# Changes to a nanobody against a barstar domain protein

The target was a barstar (barnase inhibitor) domain-containing protein from Erythrobacteraceae, possibly just one domain of it.

Target sequence: MTEPLDRFESDWIPRLNSGAKTMFKHASPPPAMGLHSAIADTFVAELGYDSIGFNWELLDAAAGSASSRAAIGEITSAIAKDISNPSKDWLGEAAGRQCAADLLNAFDANSLTVVSNRYDGLWNPISGALVEWGFVCFDDANIALLLITEA

Starting nanobody: DVQLVESGGGLVQAGGSLRLSCAASGFLFDRSSEYWGRQAPGKGREWVSGIKYSGGEAAYASSVKGRFTISRDNAKNTLYLQMNNLKPEDTALYYCARVEIIRDKTTIIQFYHWGQGTQVTVSS

The two are predicted to dock like this:
């Protein structure tokens, strides 16, 4: 059986390479224990990015959430428009929402945690880029980074 | 029309301090956050610090944490960056930005308004 995150990467990441730049990596979760921020920091540091501590914003990972913190809405927003040029479509809203759903559905809904380095117009880049929007998603078996930076 | 004007740059010796200001004018619909960026000669644009309009939450790049302080005066509609213990690698054009947020059901469109910048040069 093809791993769901390998399928997600194959289906979507090639389409996320015009305009803004996308980095996607997934692995088994690091052996770190504790808060979502410590887990996210450990993973991005292993990839050579900066740790940002309590600046990781915890999102609502529930599939049907319509809250202002719904992970599906935040991920869709990061990929529907080009974050370098927000007047320009990237995937567009419909395809962007499907991509976000496919990412979240690759995880166990009962244990999925989603954090972002950006919320409500404030961000703390892990790459140093001026404009950036990153997500760390994890459950007991998998962790992934979806990182979008200006070109 | 939103206009952002930076001031307070200049030449300073390493270890010195400067305070940058960013005055905003014009009509603003949604003021969720403001930030400072910089660009050194021959390099890409670098995020430096951000603050929510409310003034309650601030964030800093690791390269400036502990040395720079972002703040704002809402009565004067002015954003500040206090820069202490300046180093030659801080030499750059510093510019401010504001983010306008438009929520469209489940998505967010973020528009950026940029200033022209103020030069900071730190000599060794």
């Amino acid at each position: 059986m093809t791993e769901p995150l390998d399928r997600f990467e194959s289906d979507w990441i090639p389409r996320l390479n015009s305009g803004a730049k996308t980095m996607f990596k997934h692995a088994s979760p690091p052996p770190a224990m504790g808060l979502h921020s410590a887990i996210a920091d450990t993973f991005v540091a292993e990839l050579g990015y900066d740790s940002i501590g309590f600046n990781w914003e915890l999102l609502d990972a529930a599939a049907g959430s319509a809250s202002s913190r719904a992970a599906i809405g935040e991920i869709t927003s990061a990929i529907a428009k080009d974050i370098s040029n927000p007047s320009k479509d990237w995937l567009g809203e419909a395809a962007g929402r499907q991509c976000a759903a496919d990412l979240l559905n690759a995880f166990d809904a009962n244990s999925l945690t989603v954090v972002s380095n950006r919320y409500d117009g404030l961000w703390n880049p892990i790459s140093g880029a001026l404009v950036e929007w990153g997500f760390v998603c994890f459950d007991d078996a998998n962790i992934a980074l979806l990182l979008i930076t200006e070109a | 029309d939103v206009q952002l004007v930076e001031s307070g740059g200049g030449l300073v010796q390493a270890g010195g301090s400067l305070r940058l200001s960013c005055a905003a004018s014009g009509f603003l619909f949604d003021r969720s956050s403001e930030y400072w960026g910089r660009q050194a000669p021959g390099k890409g644009r670098e995020w430096v610090s951000g603050i929510k309009y409310s003034g309650g939450e601030a964030a800093y790049a690791s390269s400036v944490k502990g040395r720079f302080t972002i703040s704002r005066d809402n009565a004067k509609n002015t954003l500040y960056l206090q820069m202490n213990n300046l180093k030659p690698e801080d030499t750059a054009l510093y510019y401010c930005a504001r983010v306008e947020i438009i929520r469209d059901k489940t998505t967010i469109i973020q528009f950026y308004h940029w200033g022209q910048g103020t030069q900071v040069t730190v000599s060794s």

Numbering runs sequentially along each chain, not by an antibody scheme. The target site consisted mostly of loops, with hydrophobic residues such as Pro86, Leu122, Trp123, Leu130 and Val131 alongside charged Glu57, Arg118, Asp120 and Glu150. Its helical part included Thr76, Ser77 and Glu93.

All structures and outcomes were computed, not measured by experiment. Each trial was compared with the parent, the best design up to that point.

## Trial 1: Y112R

With Y112R in CDR3, the nanobody was predicted to bind far more weakly. Its Tyr112 had rested against target Pro86, Trp123 and Val131 and hydrogen-bonded to Arg118. The variant could not be placed reliably, so its contacts were unknown. A positive charge plausibly suited neither the hydrophobic patch nor the nearby arginine. The change was dropped.

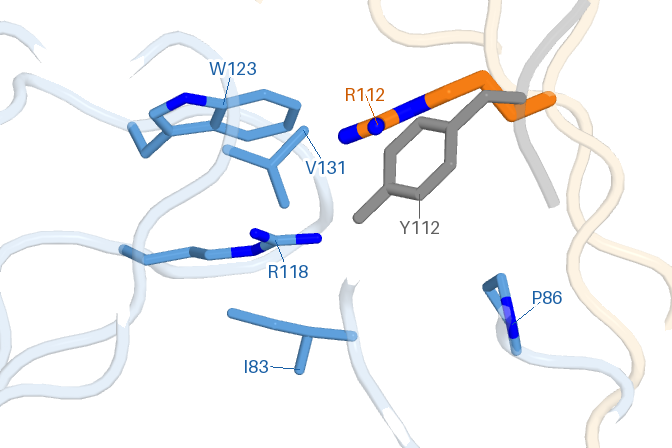
Y112R overlaid on the parent's pose, with the old side chain gray, the new one orange, and target Ile83, Pro86, Arg118, Trp123 and Val131 blue. Each close-up shows one of several predicted models, with close polar atoms joined by dashes; the discussion ignores those that don't recur across predictions.

## Trial 2: T107Y

The CDR3 change T107Y came out ahead in the prediction and was carried forward. Threonine had touched target Thr76 and Glu93, whereas tyrosine lay against Ser77 and Glu93. The broad ring may have covered this helical surface better. The gain came even though binder Glu57 now sat near the like-charged target Glu57.

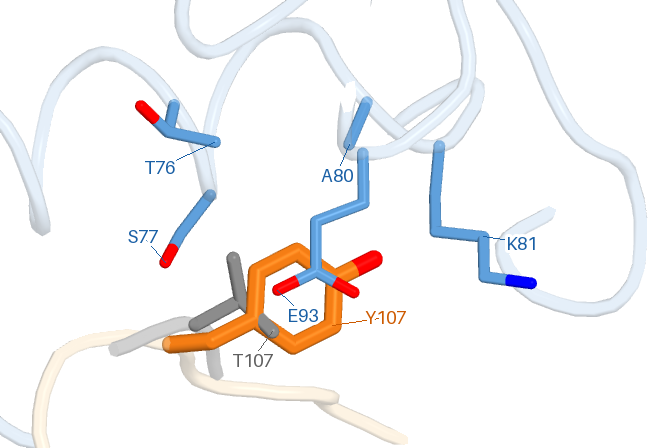
T107Y beside target Thr76, Ser77, Ala80, Lys81 and Glu93.

## Trial 3: Y112S

Y112S was predicted to bind worse, so the parent stayed. Binder Tyr112 had packed against target Pro86, Trp123 and Val131, with hydrogen bonds to Arg118 and the Ile83 backbone. Serine, probably too short to reach, made no lasting contact. Binder Glu57 and Tyr107 also lost their packing against target Leu122 and Ser77, respectively.

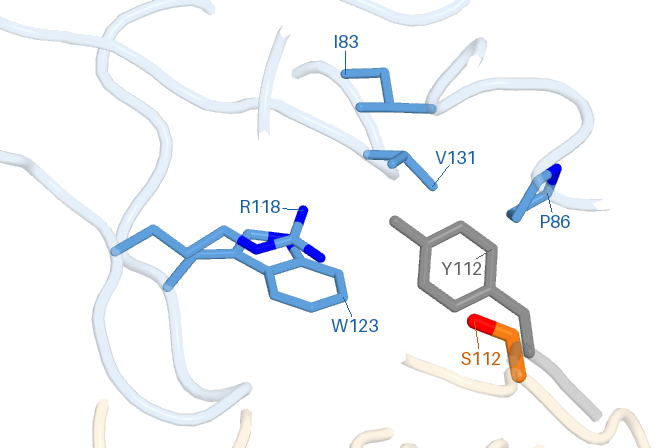
Y112S with target Ile83, Pro86, Arg118, Trp123 and Val131.

## Trial 4: I108T

I108T, in CDR3, was predicted to bind more tightly and became the parent. Isoleucine had hydrogen-bonded to target Ser77 through its backbone alone. Threonine kept that bond and added one from its hydroxyl, a likely source of the gain.

Elsewhere, binder Ser33 gained contact with target Leu122, and binder Ile109 with target Lys81. Less favorably, binder Asp104 approached the acidic target Glu93, and Tyr112 lost its bond to the target Ile83 backbone.

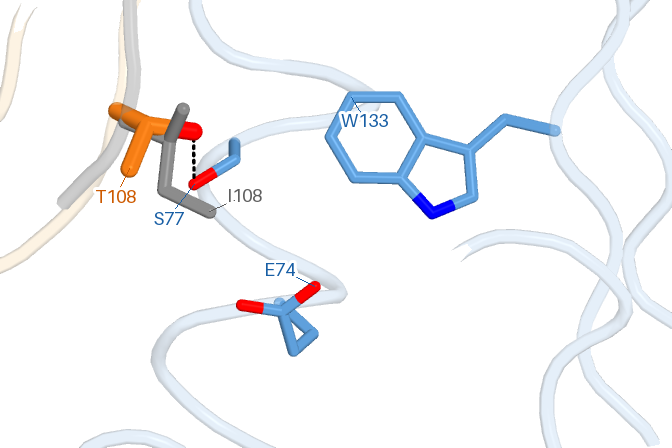
I108T near target Glu74, Ser77 and Trp133.

## Trial 5: Y112S

Tried on the new parent, Y112S again came out behind in the prediction and was discarded. Serine replaced neither the tyrosine's packing against target Pro86, Arg118, Trp123 and Val131 nor its hydrogen bond to Arg118. Binder Ser33 and Trp114 lost contacts too, and a salt bridge gained between binder Lys52 and target Asp120 did not compensate.

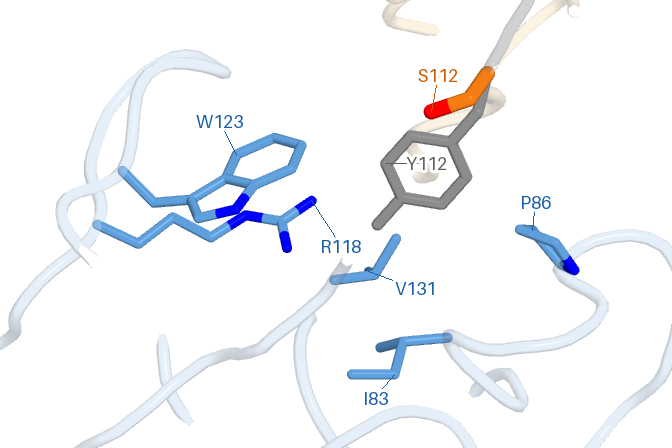
Y112S among target Ile83, Pro86, Arg118, Trp123 and Val131.

## Trial 6: Y107V

The Y107V variant was predicted to bind more weakly, and tyrosine was retained. In the parent, the ring spanned target Thr76, Ser77, Ala80 and Glu93. Valine reached only Ala80 and Glu93, and neighboring binder Thr108 lost its side-chain bond to Ser77. Together with the earlier threonine, this suggested that small, branched residues covered too little of the surface.

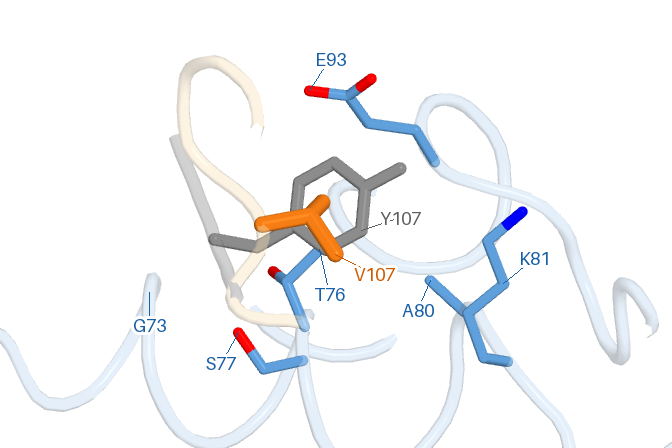
Y107V facing target Thr76, Ser77, Ala80 and Glu93.

## Trial 7: I51L

In CDR2, I51L was predicted to bind worse and was not kept. Both isoleucine and leucine only grazed target Leu122, so direct contacts did not explain the result. Binder Tyr53 gained a hydrogen bond to target Asp120, but CDR3 lost the Thr108 side-chain bond to target Ser77 and some packing against Lys81 and Pro86. The effect may have been an indirect shift in the pose.

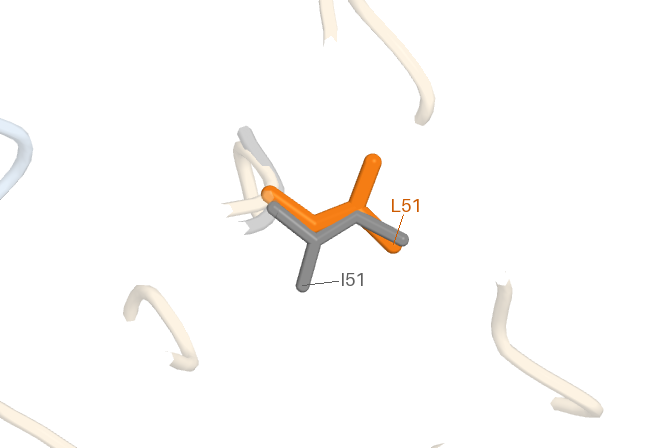
I51L, with no target residue close enough to draw.

## Trial 8: R103Y

R103Y, in CDR3, came out about level in the prediction, leaving the parent in place. The arginine's salt bridge to target Asp120 gave way to a hydrogen bond from tyrosine. A positive charge did not appear necessary here.

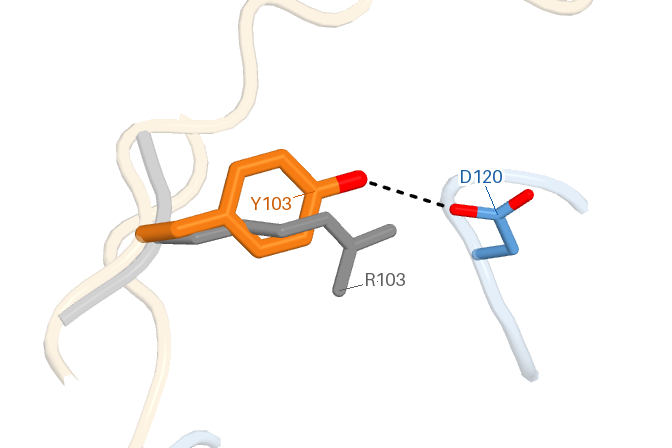
R103Y next to target Asp120.

## Trial 9: I51Y and Y112I

Together, I51Y and Y112I fell far behind in the prediction, and neither was kept. Binder position 51 still only brushed target Leu122. Ile112 held on to target Trp123 and Val131 but lost the tyrosine's contacts with Pro86 and Arg118, including the hydrogen bond. New packing by binder Lys52 on target Asn55 and binder Ile109 on target Pro86 was not enough. The losses at 112 were a plausible cause, but the changes were not separated.

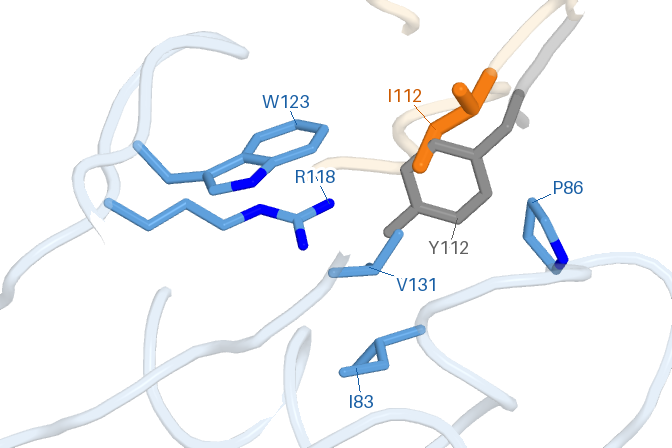
Y112I with target Ile83, Pro86, Arg118, Trp123 and Val131.

## Trial 10: S33R and Y107F

Combining S33R in CDR1 with Y107F gave a design predicted to bind far worse, and the parent stood. Binder Ser33 had touched target Leu122, while Tyr107 had covered the surface around target Ser77. No dependable pose emerged for the variant. Arginine might have crowded the interface, or the tyrosine hydroxyl might have mattered, but neither change could be singled out.

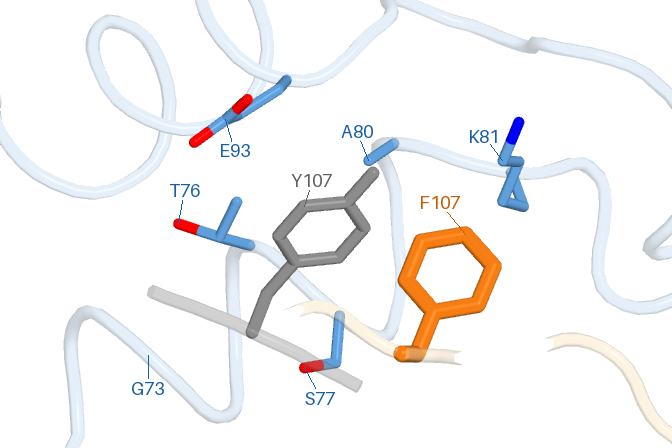
Y107F overlaid on the parent's pose, near target Thr76, Ser77, Ala80 and Glu93.

## Trial 11: R103K

Predicted binding was essentially unchanged by R103K, which was not adopted. Lysine kept the charge but lost the salt bridge to target Asp120 and found no stable partner. That bridge apparently contributed little.

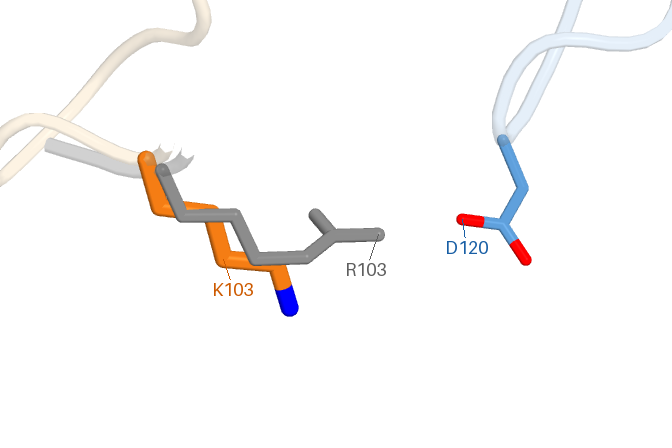
R103K beside target Asp120.

## Trial 12: R103Q

R103Q also roughly tied with the parent in the prediction, and arginine stayed. Neutral glutamine gave up the bridge to target Asp120 and made no persistent contact. The position seemed tolerant, perhaps because pairing charges can cost about as much in lost hydration as it returns.

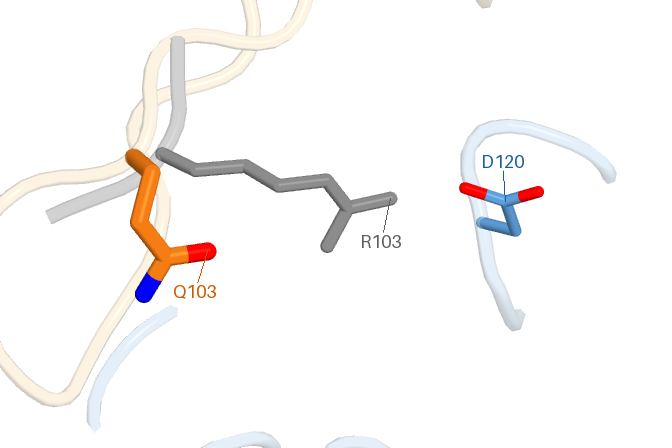
R103Q near target Asp120.

## Trial 13: K52N and E57R

With K52N and E57R in CDR2, the nanobody was predicted to bind better, and both were carried forward. Binder Lys52 had packed against target Leu122, which asparagine scarcely reached. Binder Glu57 had lacked a stable contact, whereas Arg57 lay against Leu122 and formed a salt bridge with target Glu57. Offering this acid an opposite charge was a reasonable explanation, although neither change was tested alone.

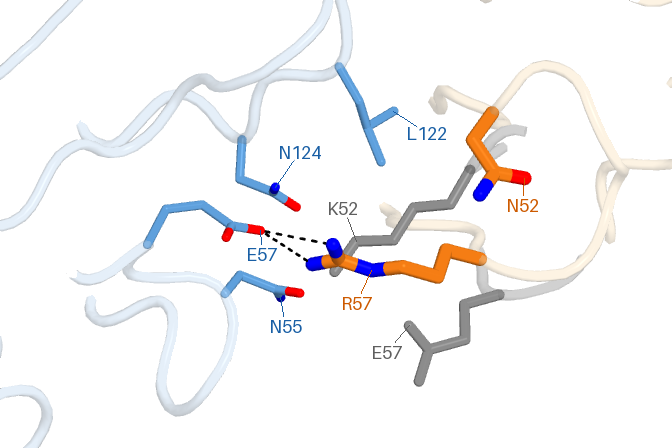
K52N and E57R with target Asn55, Glu57, Leu122 and Asn124.

## Trial 14: Y35R

The CDR1 change Y35R came out behind in the prediction and was set aside. Binder Tyr35 had hydrogen-bonded to the backbone of target Gly121 and Leu122 and packed against Leu122 and Trp123. Arginine preserved only the Gly121 bond and the Trp123 contact, suggesting that a rigid ring fitted this loop better. Binder Arg103 also lost its salt bridge, and Tyr112 its packing against target Arg118.

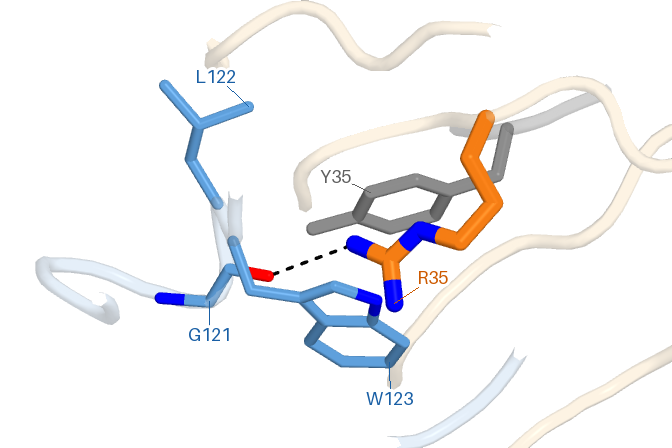
Y35R against target Gly121, Leu122 and Trp123.

## Trial 15: Y112F

Y112F was predicted to bind far more weakly and was rejected. Phenylalanine still packed against target Pro86, Trp123 and Val131, but lost both the hydrogen bond and the packing with Arg118. This pointed to an important role for the tyrosine hydroxyl. The contacts did not explain why serine, which lost more of them, had cost less on earlier parents.

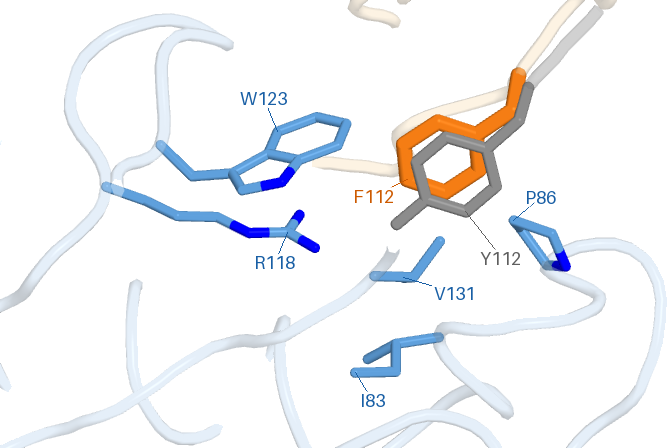
Y112F amid target Ile83, Pro86, Arg118, Trp123 and Val131.

## The final design

The best design came from trial 13 and carried K52N, E57R, T107Y and I108T. It was predicted to bind far better than the starting nanobody, with moderate confidence in the modelled interface.

Final sequence: DVQLVESGGGLVQAGGSLRLSCAASGFLFDRSSEYWGRQAPGKGREWVSGINYSGGRAAYASSVKGRFTISRDNAKNTLYLQMNNLKPEDTALYYCARVEIIRDKTYTIQFYHWGQGTQVTVSS

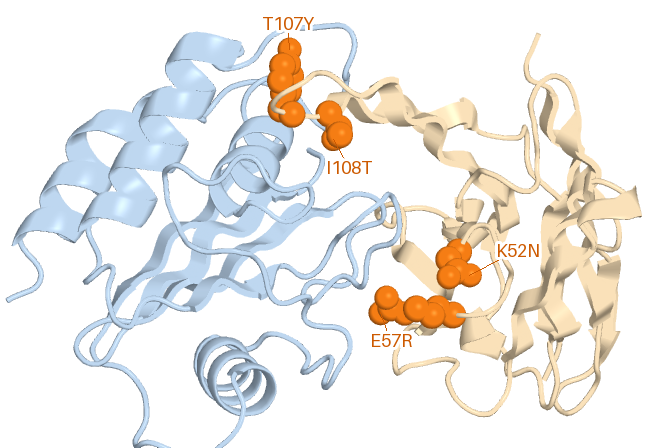
The final complex, with the target pale blue, the binder pale orange, and the side chains changed from the start as orange spheres.

## What this target wants from a binder

The predictions favored tyrosine at binder positions 112 and 35, where a ring could cover hydrophobic loop residues while a hydroxyl reached target Arg118 or the Gly121 and Leu122 backbone. On the helical surface, they favored a broad tyrosine at 107 and a small hydrogen-bonding threonine at 108. Near target Glu57, they favored arginine at binder position 57, tested only together with asparagine at 52.

Binder framework residues Arg45, Trp47, Tyr95 and Trp114 gathered around target Leu130, with Arg45 also pairing with target Glu150, but none was varied. Binder position 103 accepted tyrosine, lysine or glutamine with little effect.

The predictions argued against replacing Tyr112, even with phenylalanine, and against arginine at 35, small branched residues at 107, leucine at 51, and S33R combined with Y107F.